Designing a minibinder against a Rhodococcus DUF4440 protein

A methionine in a surface loop is the most distinctive residue of this site, with a long, flexible, hydrophobic side chain lying between acidic neighbours in the sequence. It belongs to our target, a DUF4440 domain-containing protein from the Rhodococcus erythropolis group. All structures and binding effects described here are inferred by computation, and none has been observed experimentally.

Target sequence: MTHARTPADLHRLFGGALERRDLEALISLFDDEAVLDMGGELVSGQDNLRDALSAYLALDLTMEISTRSVHESGGIALLAAEWKSAPRTNPSLISEGVSVEVARRQPDGRWLFLVDVPSFGAN

Starting binder, 90 residues: GKLVLTKEEFEELYEEEAEKDEELGNLLEVALMLAAAVEPLIRKLGIAYDFRLRVSWEDEDGEIVSRLVDIKVYMDEDGRLIIELEEVEE

Structure prediction before any mutation:
């Protein structure tokens, strides 16, 4: 399993795992203490994260993720990404937005998502 | 434009209108897919999901149409999944 050696690797690895529909690879990118912002309500716990990702993977969607910015200091990074998603059966129907994440570097040097805000600025 | 309906009513509206009204059909399709993605967490935790998305498509003339929408998904007191769909004026 590949690891994020830079904060931006997280977006690339996440996009790749989504394309492969690899739930375990997706989960592995998140810190044990990670939280997901559901539009102002914070959801925590690996079980809840797994449920959210699993439900998303059951849908027949494409996802493109492009890193917009990275601001790193002291083993903490603030990331922003532009994402675009479309149904495979209707690829011209594009949904898009900006996500913001906080990532934290681990003792072994790999980076993990700690906070994920999938629709920053929309809420 | 604000629609507030159960998931089942949204599905019925999509089936009735998608071939007749491209814009409405596309917005309904996106709302239904988002609702499906979040439904397990909403049912498990009793939370609401509130998302603002830009939705775009190519019309019959080849022009890109773009709309900004708010989609909210939650359960009512009877355990029915409710979807709110509202076009945001820019």
């Amino acid at each position: 399993m590949t690891h994020a050696r830079t904060p931006a690797d997280l977006h690339r690895l996440f996009g790749g795992a989504l394309e492969r529909r690899d739930l375990e690879a997706l989960i592995s990118l998140f810190d044990d203490e990670a939280v997901l912002d559901m539009g102002g309500e914070l959801v925590s716990g690996q079980d809840n994260l797994r449920d959210a990702l699993s439900a998303y993977l059951a849908l027949d969607l494409t996802m493109e993720i492009s890193t917009r910015s990275v601001h790193e200091s002291g083993g903490i990074a603030l990331l922003a990404a532009e994402w675009k998603s479309a149904p495979r059966t209707n690829p011209s129907l594009i949904s898009e937005g900006v996500s913001v994440e906080v990532a934290r570097r681990q003792p072994d040097g790999r980076w993990l998502f700690l906070v994920d805000v999938p629709s920053f600025g929309a809420n | 434009g604000k629609l507030v309906l159960t998931k089942e009513e949204f599905e019925e509206l999509y089936e009735e209108e998608a071939e007749k009204d491209e814009e409405l059909g596309n917005l309904l399709e996106v709302a239904l897919m988002l609702a499906a993605a979040v439904e397990p967490l909403i049912r498990k935790l009793g939370i609401a999901y509130d998302f603002r998305l830009r939705v775009s498509w190519e019309d019959e003339d080849g022009e890109i149409v773009s709309r900004l929408v708010d989609i909210k998904v939650y359960m009512d007191e009877d355990g029915r999944l409710i979807i709110e769909l509202e076009e945001v004026e820019e």

The methionine is target M38. In the starting model, the binder's second helix runs from target L93, past L61 and P87, to M38 and the target helix bearing N48, D51, A52 and A55. A binder loop then passes target E41 and leads into the second strand, which makes backbone hydrogen bonds with target I94 and E96. Each mutant is made from the best design so far, called the parent, and is compared with it.

Mutant 1. The replacement is N to I at position 26, and predicted affinity falls sharply. In the parent, N26 sits in the second helix and rests against target L93. Isoleucine might seem a natural partner for leucine, but the mutant cannot be placed reliably on the target. Its branching close to the backbone may fit poorly here, though there are no trustworthy new contacts to test that idea. The starting design remains the parent.

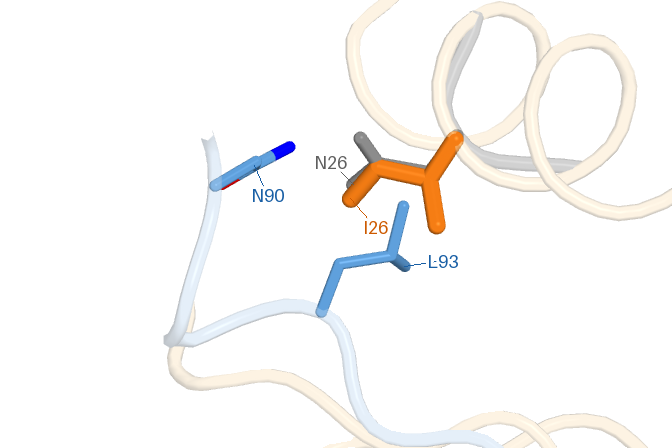
N to I at binder position 26, overlaid on the parent's pose near target N90 and L93, with the old side chain gray, the new one orange and target residues blue. Each close-up shows one of several predicted models, with close polar atoms joined by dashes; only those that persist from model to model count as bonds in the text.

Mutant 2. Two replacements come together, L to G at position 45 and E to A at position 58. Predicted affinity falls a long way. Binder L45, in the second helix, lies against target V43 and N48, while binder E58 on the strand only grazes target S92. The mutant's binding geometry is uncertain. Glycine removes the side chain and tends to loosen a helix, making it the likelier cause, but the pair cannot be separated. Neither is kept.

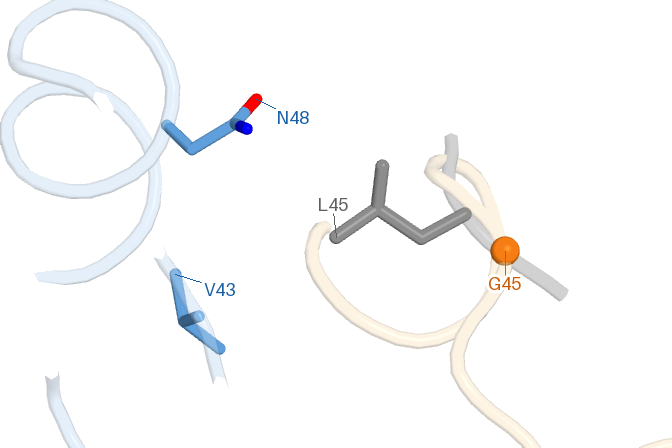
L to G at binder position 45, with target V43 and N48.

Mutant 3. With N to Q at position 26, predicted affinity falls steeply. Glutamine keeps the amide of the parent's asparagine and extends it by a methylene, yet again no dependable complex emerges. Since both a hydrophobic and a longer polar side chain fare badly, the spot beside target L93 may need asparagine's particular size and shape. The binder keeps N26.

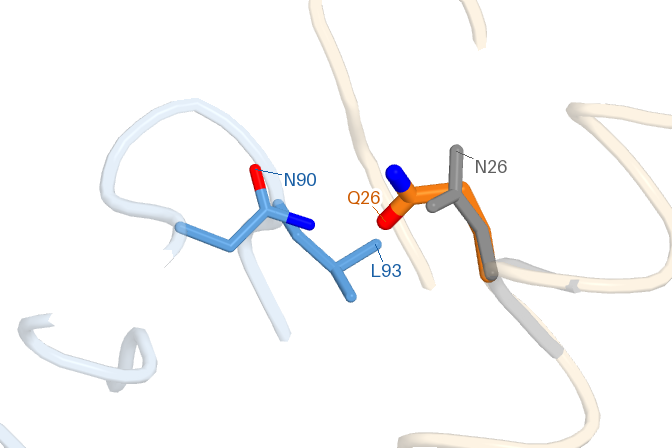
N to Q at binder position 26, superimposed on the parent's pose beside target N90 and L93.

Mutant 4. Changing Y to Q at position 49 brings a large fall in predicted affinity. This residue on the binder's second strand contacts target M38 both before and after. Elsewhere, binder L41 gains target V43, but binder F51 loses target W83 and P118. A polar amide probably covers the methionine less well than an aromatic ring does, and the neighbouring stretch of strand may shift as a result. The parent is unchanged.

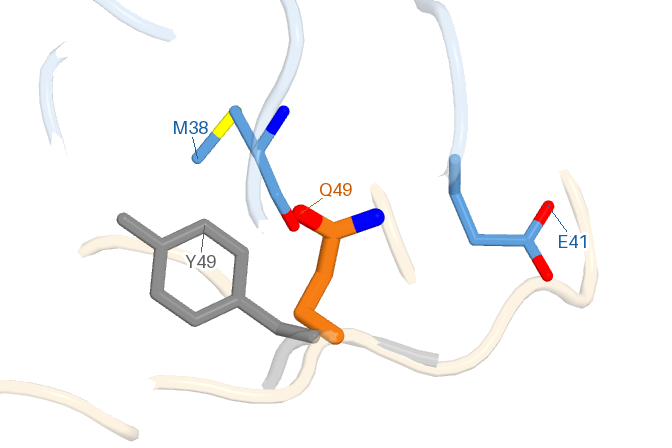
Y to Q at binder position 49, with target M38 and E41.

Mutant 5. This mutant combines I to L at position 47 with Y to K at position 49, and predicted affinity falls heavily. In the parent, the binder's loop residue I47 touches target M38 and E41, and Y49 also meets M38. The mutant has no well-defined placement. Putting a charge beside the methionine could be costly, in line with the glutamine result, but the change of shape at 47 may matter too. Both are discarded.

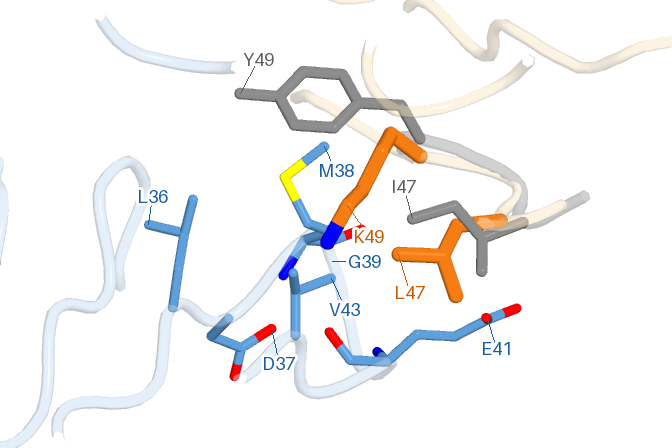
I to L at binder position 47 and Y to K at 49, laid over the parent's pose near target M38, E41 and V43.

Mutant 6. The replacements are A to T at position 48 and F to Q at position 51. Predicted affinity rises. In the binder's loop, A48 only brushes target M38 and E41, whereas T48 makes a backbone hydrogen bond to E41. On the strand, F51 lies against target W83, P118 and S119, while Q51 gives up the first two and both touches and hydrogen bonds to S119. Specific polar contacts may more than repay the lost aromatic surface, although neither replacement can be credited alone. This mutant becomes the parent.

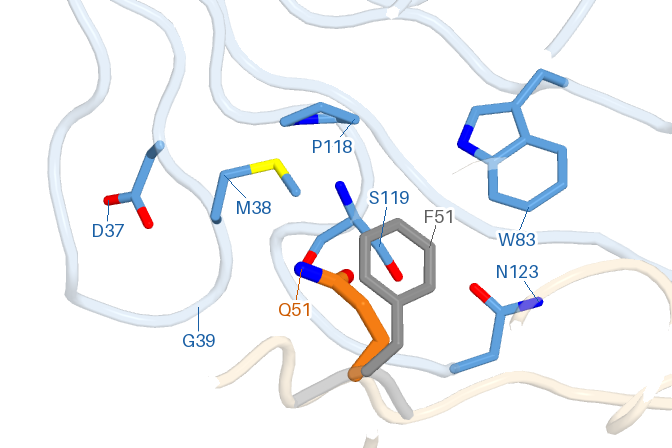
F to Q at binder position 51, with target residues including W83, P118 and S119.

Mutant 7. For V to F at position 55, predicted affinity falls by a wide margin. Binder V55 lies between the strand residues that pair with the target, and is in only marginal contact with target L93, I94 and S95. Phenylalanine makes firmer contact with S95, so the contacts alone do not explain the loss. Perhaps the ring crowds the junction of the strands, where compact valine fits. V55 stays.

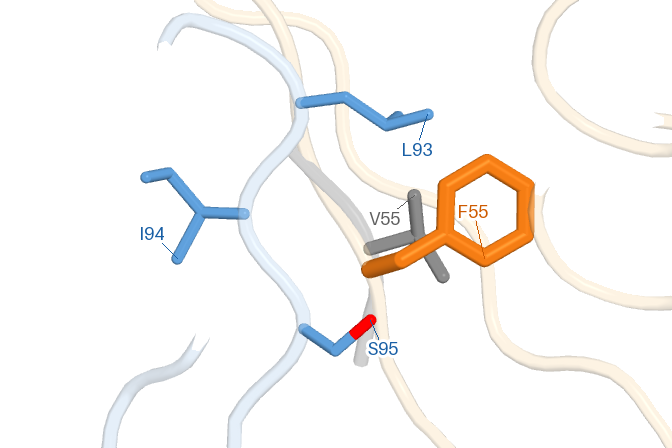
V to F at binder position 55, with target L93, I94 and S95.

Mutant 8. When we change D to N at position 50, predicted affinity rises. The parent's D50, on the second strand, scarcely reaches target M38 and G39. N50 makes a backbone-to-backbone hydrogen bond with M38, hydrogen bonds to the backbone of G39 and settles against that glycine. Asparagine is about the size of aspartate, but it is neutral and can donate hydrogen bonds. That plausibly lets it approach a loop offering backbone carbonyls and flanked by acidic residues. N50 is carried forward in the new parent.

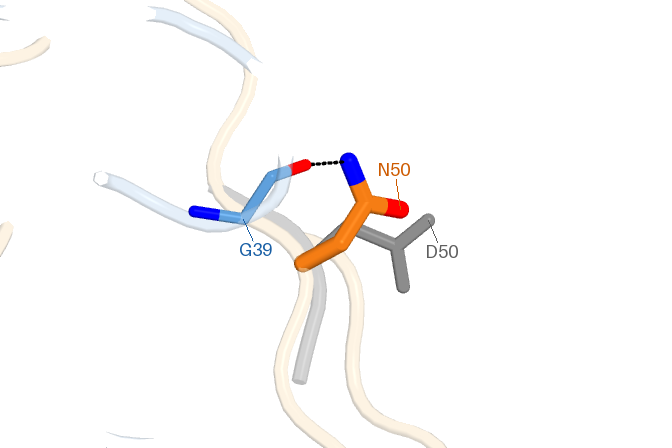
D to N at binder position 50, with target G39.

Mutant 9. The replacement Y to I at position 49 leaves predicted affinity about level. Isoleucine contacts target M38, as tyrosine does. Binder Q51 gains a hydrogen bond to the backbone of M38 and binder L53 gains contact with target W83, while binder V38, L41 and I47 lose contact with the methionine. Taken with the glutamine and lysine mutants, this suggests that position 49 needs hydrophobic bulk but not necessarily a ring. The parent keeps Y49.

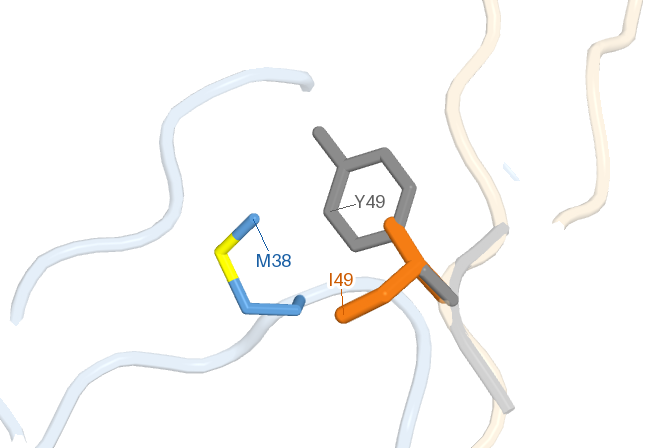
Y to I at binder position 49, with target M38.

Mutant 10. Here M to Q at position 33 accompanies L to P at position 41, and predicted affinity falls. Both sit in the binder's second helix. M33 spans target L61 and P87, but Q33 retains only P87. Binder L41 meets target M38, N48 and A52, and proline loses N48. Glutamine is less suited to a hydrophobic patch, and proline can distort a helix because it lacks a backbone NH. Either could account for the loss, and neither is adopted.

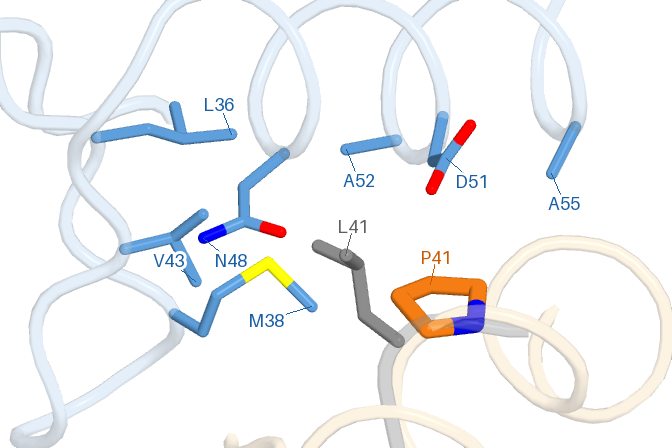
L to P at binder position 41, with target residues including M38, N48 and A52.

Mutant 11. Predicted affinity falls sharply with L to Y at position 41. Tyrosine keeps leucine's partners, target M38, N48 and A52. Around it, binder A37 gains target L59 and binder L53 gains target W83, but binder V38 loses the methionine and T48 loses its backbone hydrogen bond to target E41. The larger ring seems to be accommodated at the expense of its neighbours, suggesting a space fitted to leucine. The parent stands.

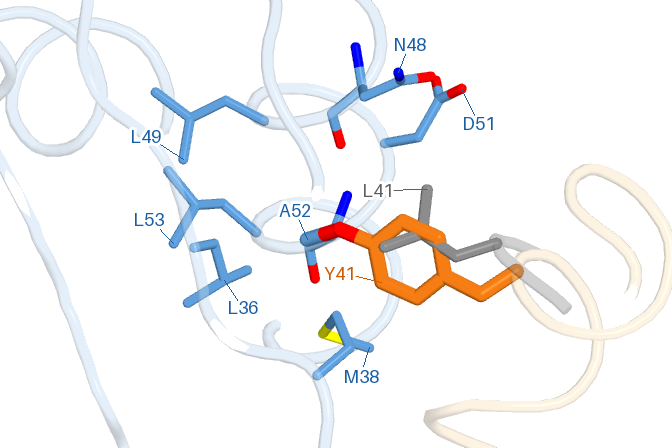
L to Y at binder position 41, among target residues including M38, N48 and A52.

Mutant 12. We pair V to A at position 38 with L to N at position 45, and predicted affinity rises. On the binder's helix, V38 lies against target M38, which the smaller alanine hardly reaches. N45 keeps leucine's contact with target V43 and forms a hydrogen bond to target N48, while binder K44 loses its own bond to that residue. Binder I47 gains target V43, and binder L53 gains target W83. An amide suits the partly polar surroundings of position 45, and alanine may let the helix settle, but their contributions are not isolated. Both enter the new parent.

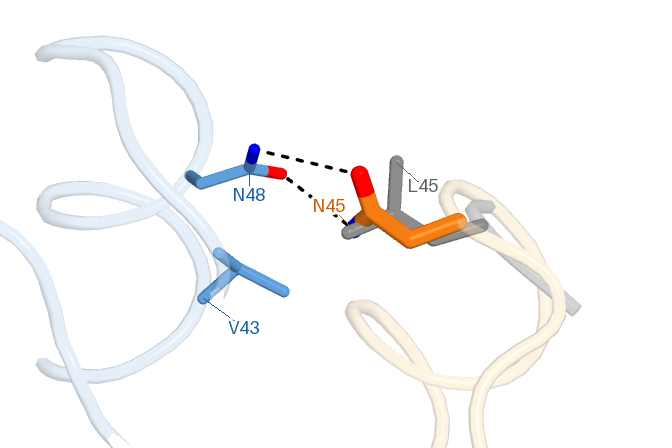
L to N at binder position 45, with target V43 and N48.

Mutant 13. After I to D at position 47, predicted affinity falls greatly. The parent's I47 now bridges target M38, E41 and V43. Aspartate makes no consistent contact with the target, and the binder adopts a different pose. A likely reason is that a short carboxylate cannot cover the methionine and valine and is repelled by the glutamate. Isoleucine is retained.

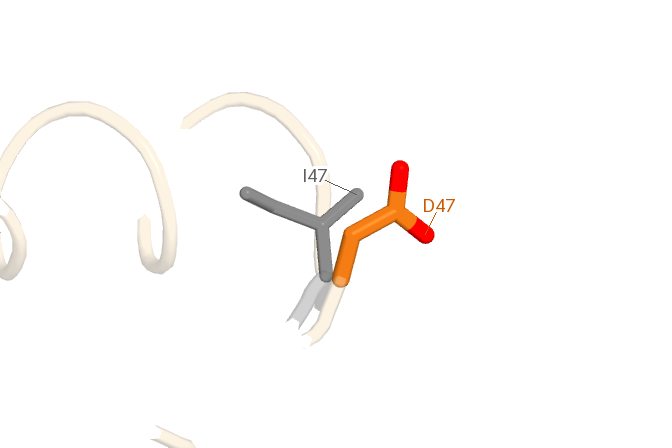
I to D at binder position 47, with the parent laid onto the mutant's pose and no target residue near enough to draw.

Mutant 14. The replacements I to Q at position 47 and E to I at position 58 give a steep fall in predicted affinity. Binder Q47 keeps target E41 but loses M38 and V43, while position 58 still only skims target S92. Binder N45 also loses V43, although K44 regains its hydrogen bond to target N48 and L53 picks up target S95. The contacts point to lost hydrophobic cover at 47, as with aspartate, but an effect at 58 cannot be excluded. The parent is kept.

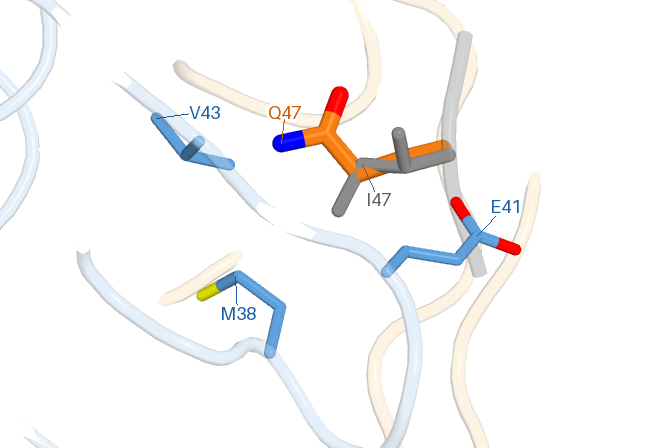
I to Q at binder position 47, with target M38, E41 and V43.

Mutant 15. With R to P at position 54, the fall in predicted affinity is large. Binder R54 rests against target E96 and is hydrogen bonded to it backbone to backbone. The mutant yields no credible arrangement on the target. Proline cannot donate a backbone hydrogen bond and fits poorly in a paired strand, so it probably disrupts this junction. It also removes a positive charge beside the glutamate. R54 remains.

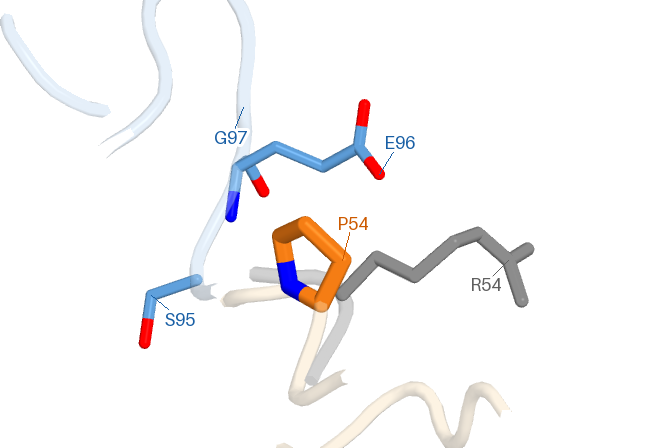
R to P at binder position 54, overlaid on the parent's pose beside target S95, E96 and G97.

Mutant 16. Changing E to K at position 29 leaves predicted affinity essentially unchanged. This binder helix residue touches target L93 in both forms. The starting design's hydrogen bond from E29 to target N90 is already absent in the parent. Tolerance of a charge reversal suggests that the contact relies on the hydrocarbon stem that both side chains share. The parent retains E29.

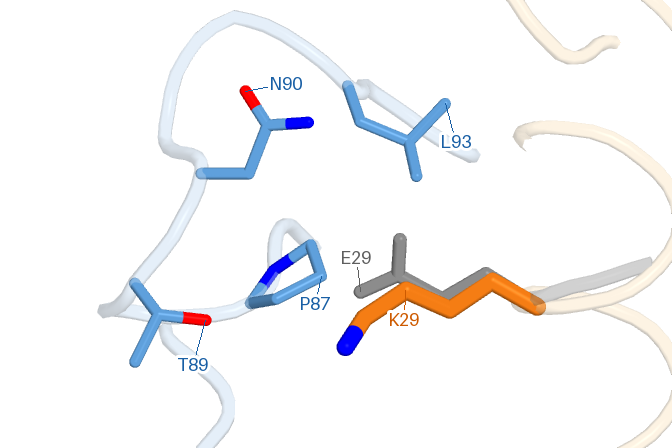
E to K at binder position 29, with target P87, T89, N90 and L93.

Mutant 17. The replacements are V to M at position 30 and L to R at position 41, and predicted affinity falls. Binder M30 keeps valine's contact with target L93 and adds S95. Binder R41 forms a salt bridge with target E41, gains V43 and keeps A52, but leaves M38 and N48. Other contacts rearrange: binder N45 trades target V43 for a hydrogen bond to E41, E29 and A37 gain target N90 and L59, and M33 and P40 lose target L61 and A55. The new polar contacts may not repay the disturbed hydrophobic fit, though position 30 could share the blame. Neither replacement is kept.

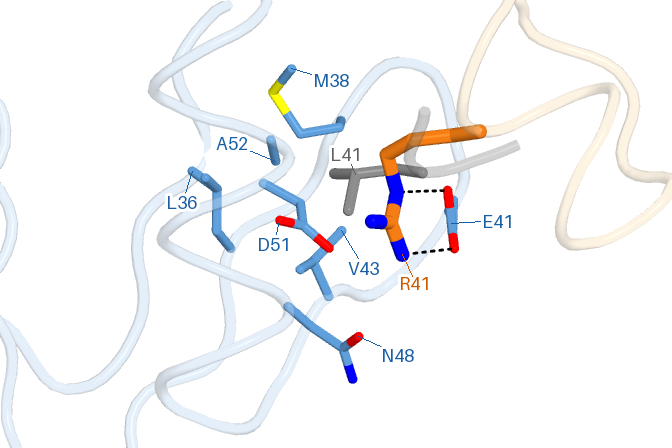
L to R at binder position 41, with target residues including M38, E41, V43 and A52.

The best design overall is mutant 12. It carries V to A at position 38, L to N at 45, A to T at 48, D to N at 50 and F to Q at 51. Its predicted affinity is far above that of the starting design, and its interface is modelled with confidence.

Final binder: GKLVLTKEEFEELYEEEAEKDEELGNLLEVALMLAAAAEPLIRKNGITYNQRLRVSWEDEDGEIVSRLVDIKVYMDEDGRLIIELEEVEE

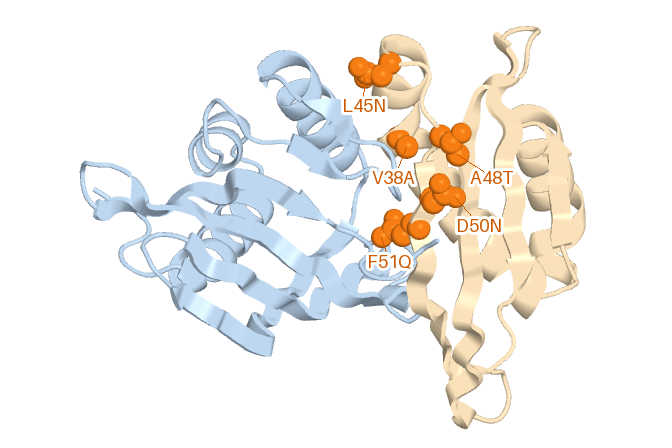
The whole final complex, with the target pale blue, the binder pale orange and the side chains that differ from the start shown as orange spheres.

What does this target want from a binder? The predictions favor well-fitted hydrophobic side chains around target M38: leucine at binder position 41, isoleucine at 47, and tyrosine or isoleucine at 49. At the edge of this cluster they favor neutral polar residues, most clearly N50 against the backbone of target M38 and G39. Binder N45 bonding to target N48, T48 at target E41 and Q51 at target S119 belong to the same pattern, although these and the small A38 are supported only as paired replacements.

Further along, the preferred models keep the backbones of binder R54 and S56 paired with target E96 and I94, with compact V55 between them. Binder R52 meets target S119 and A122, L53 meets W83, M33 covers L61 and P87, and K44 forms a salt bridge with D51. Target L93 is surrounded by binder N26, E29, V30 and W57, where the predictions prefer asparagine at 26 and accept either charge at 29. They argue against polar or charged side chains at 47 and 49, bulky rings at 41 and 55, a negative charge at 50 and proline in the paired strand. Less certainly, they also disfavor glycine, proline or arginine at the helix positions tested near the methionine and V43 of the target.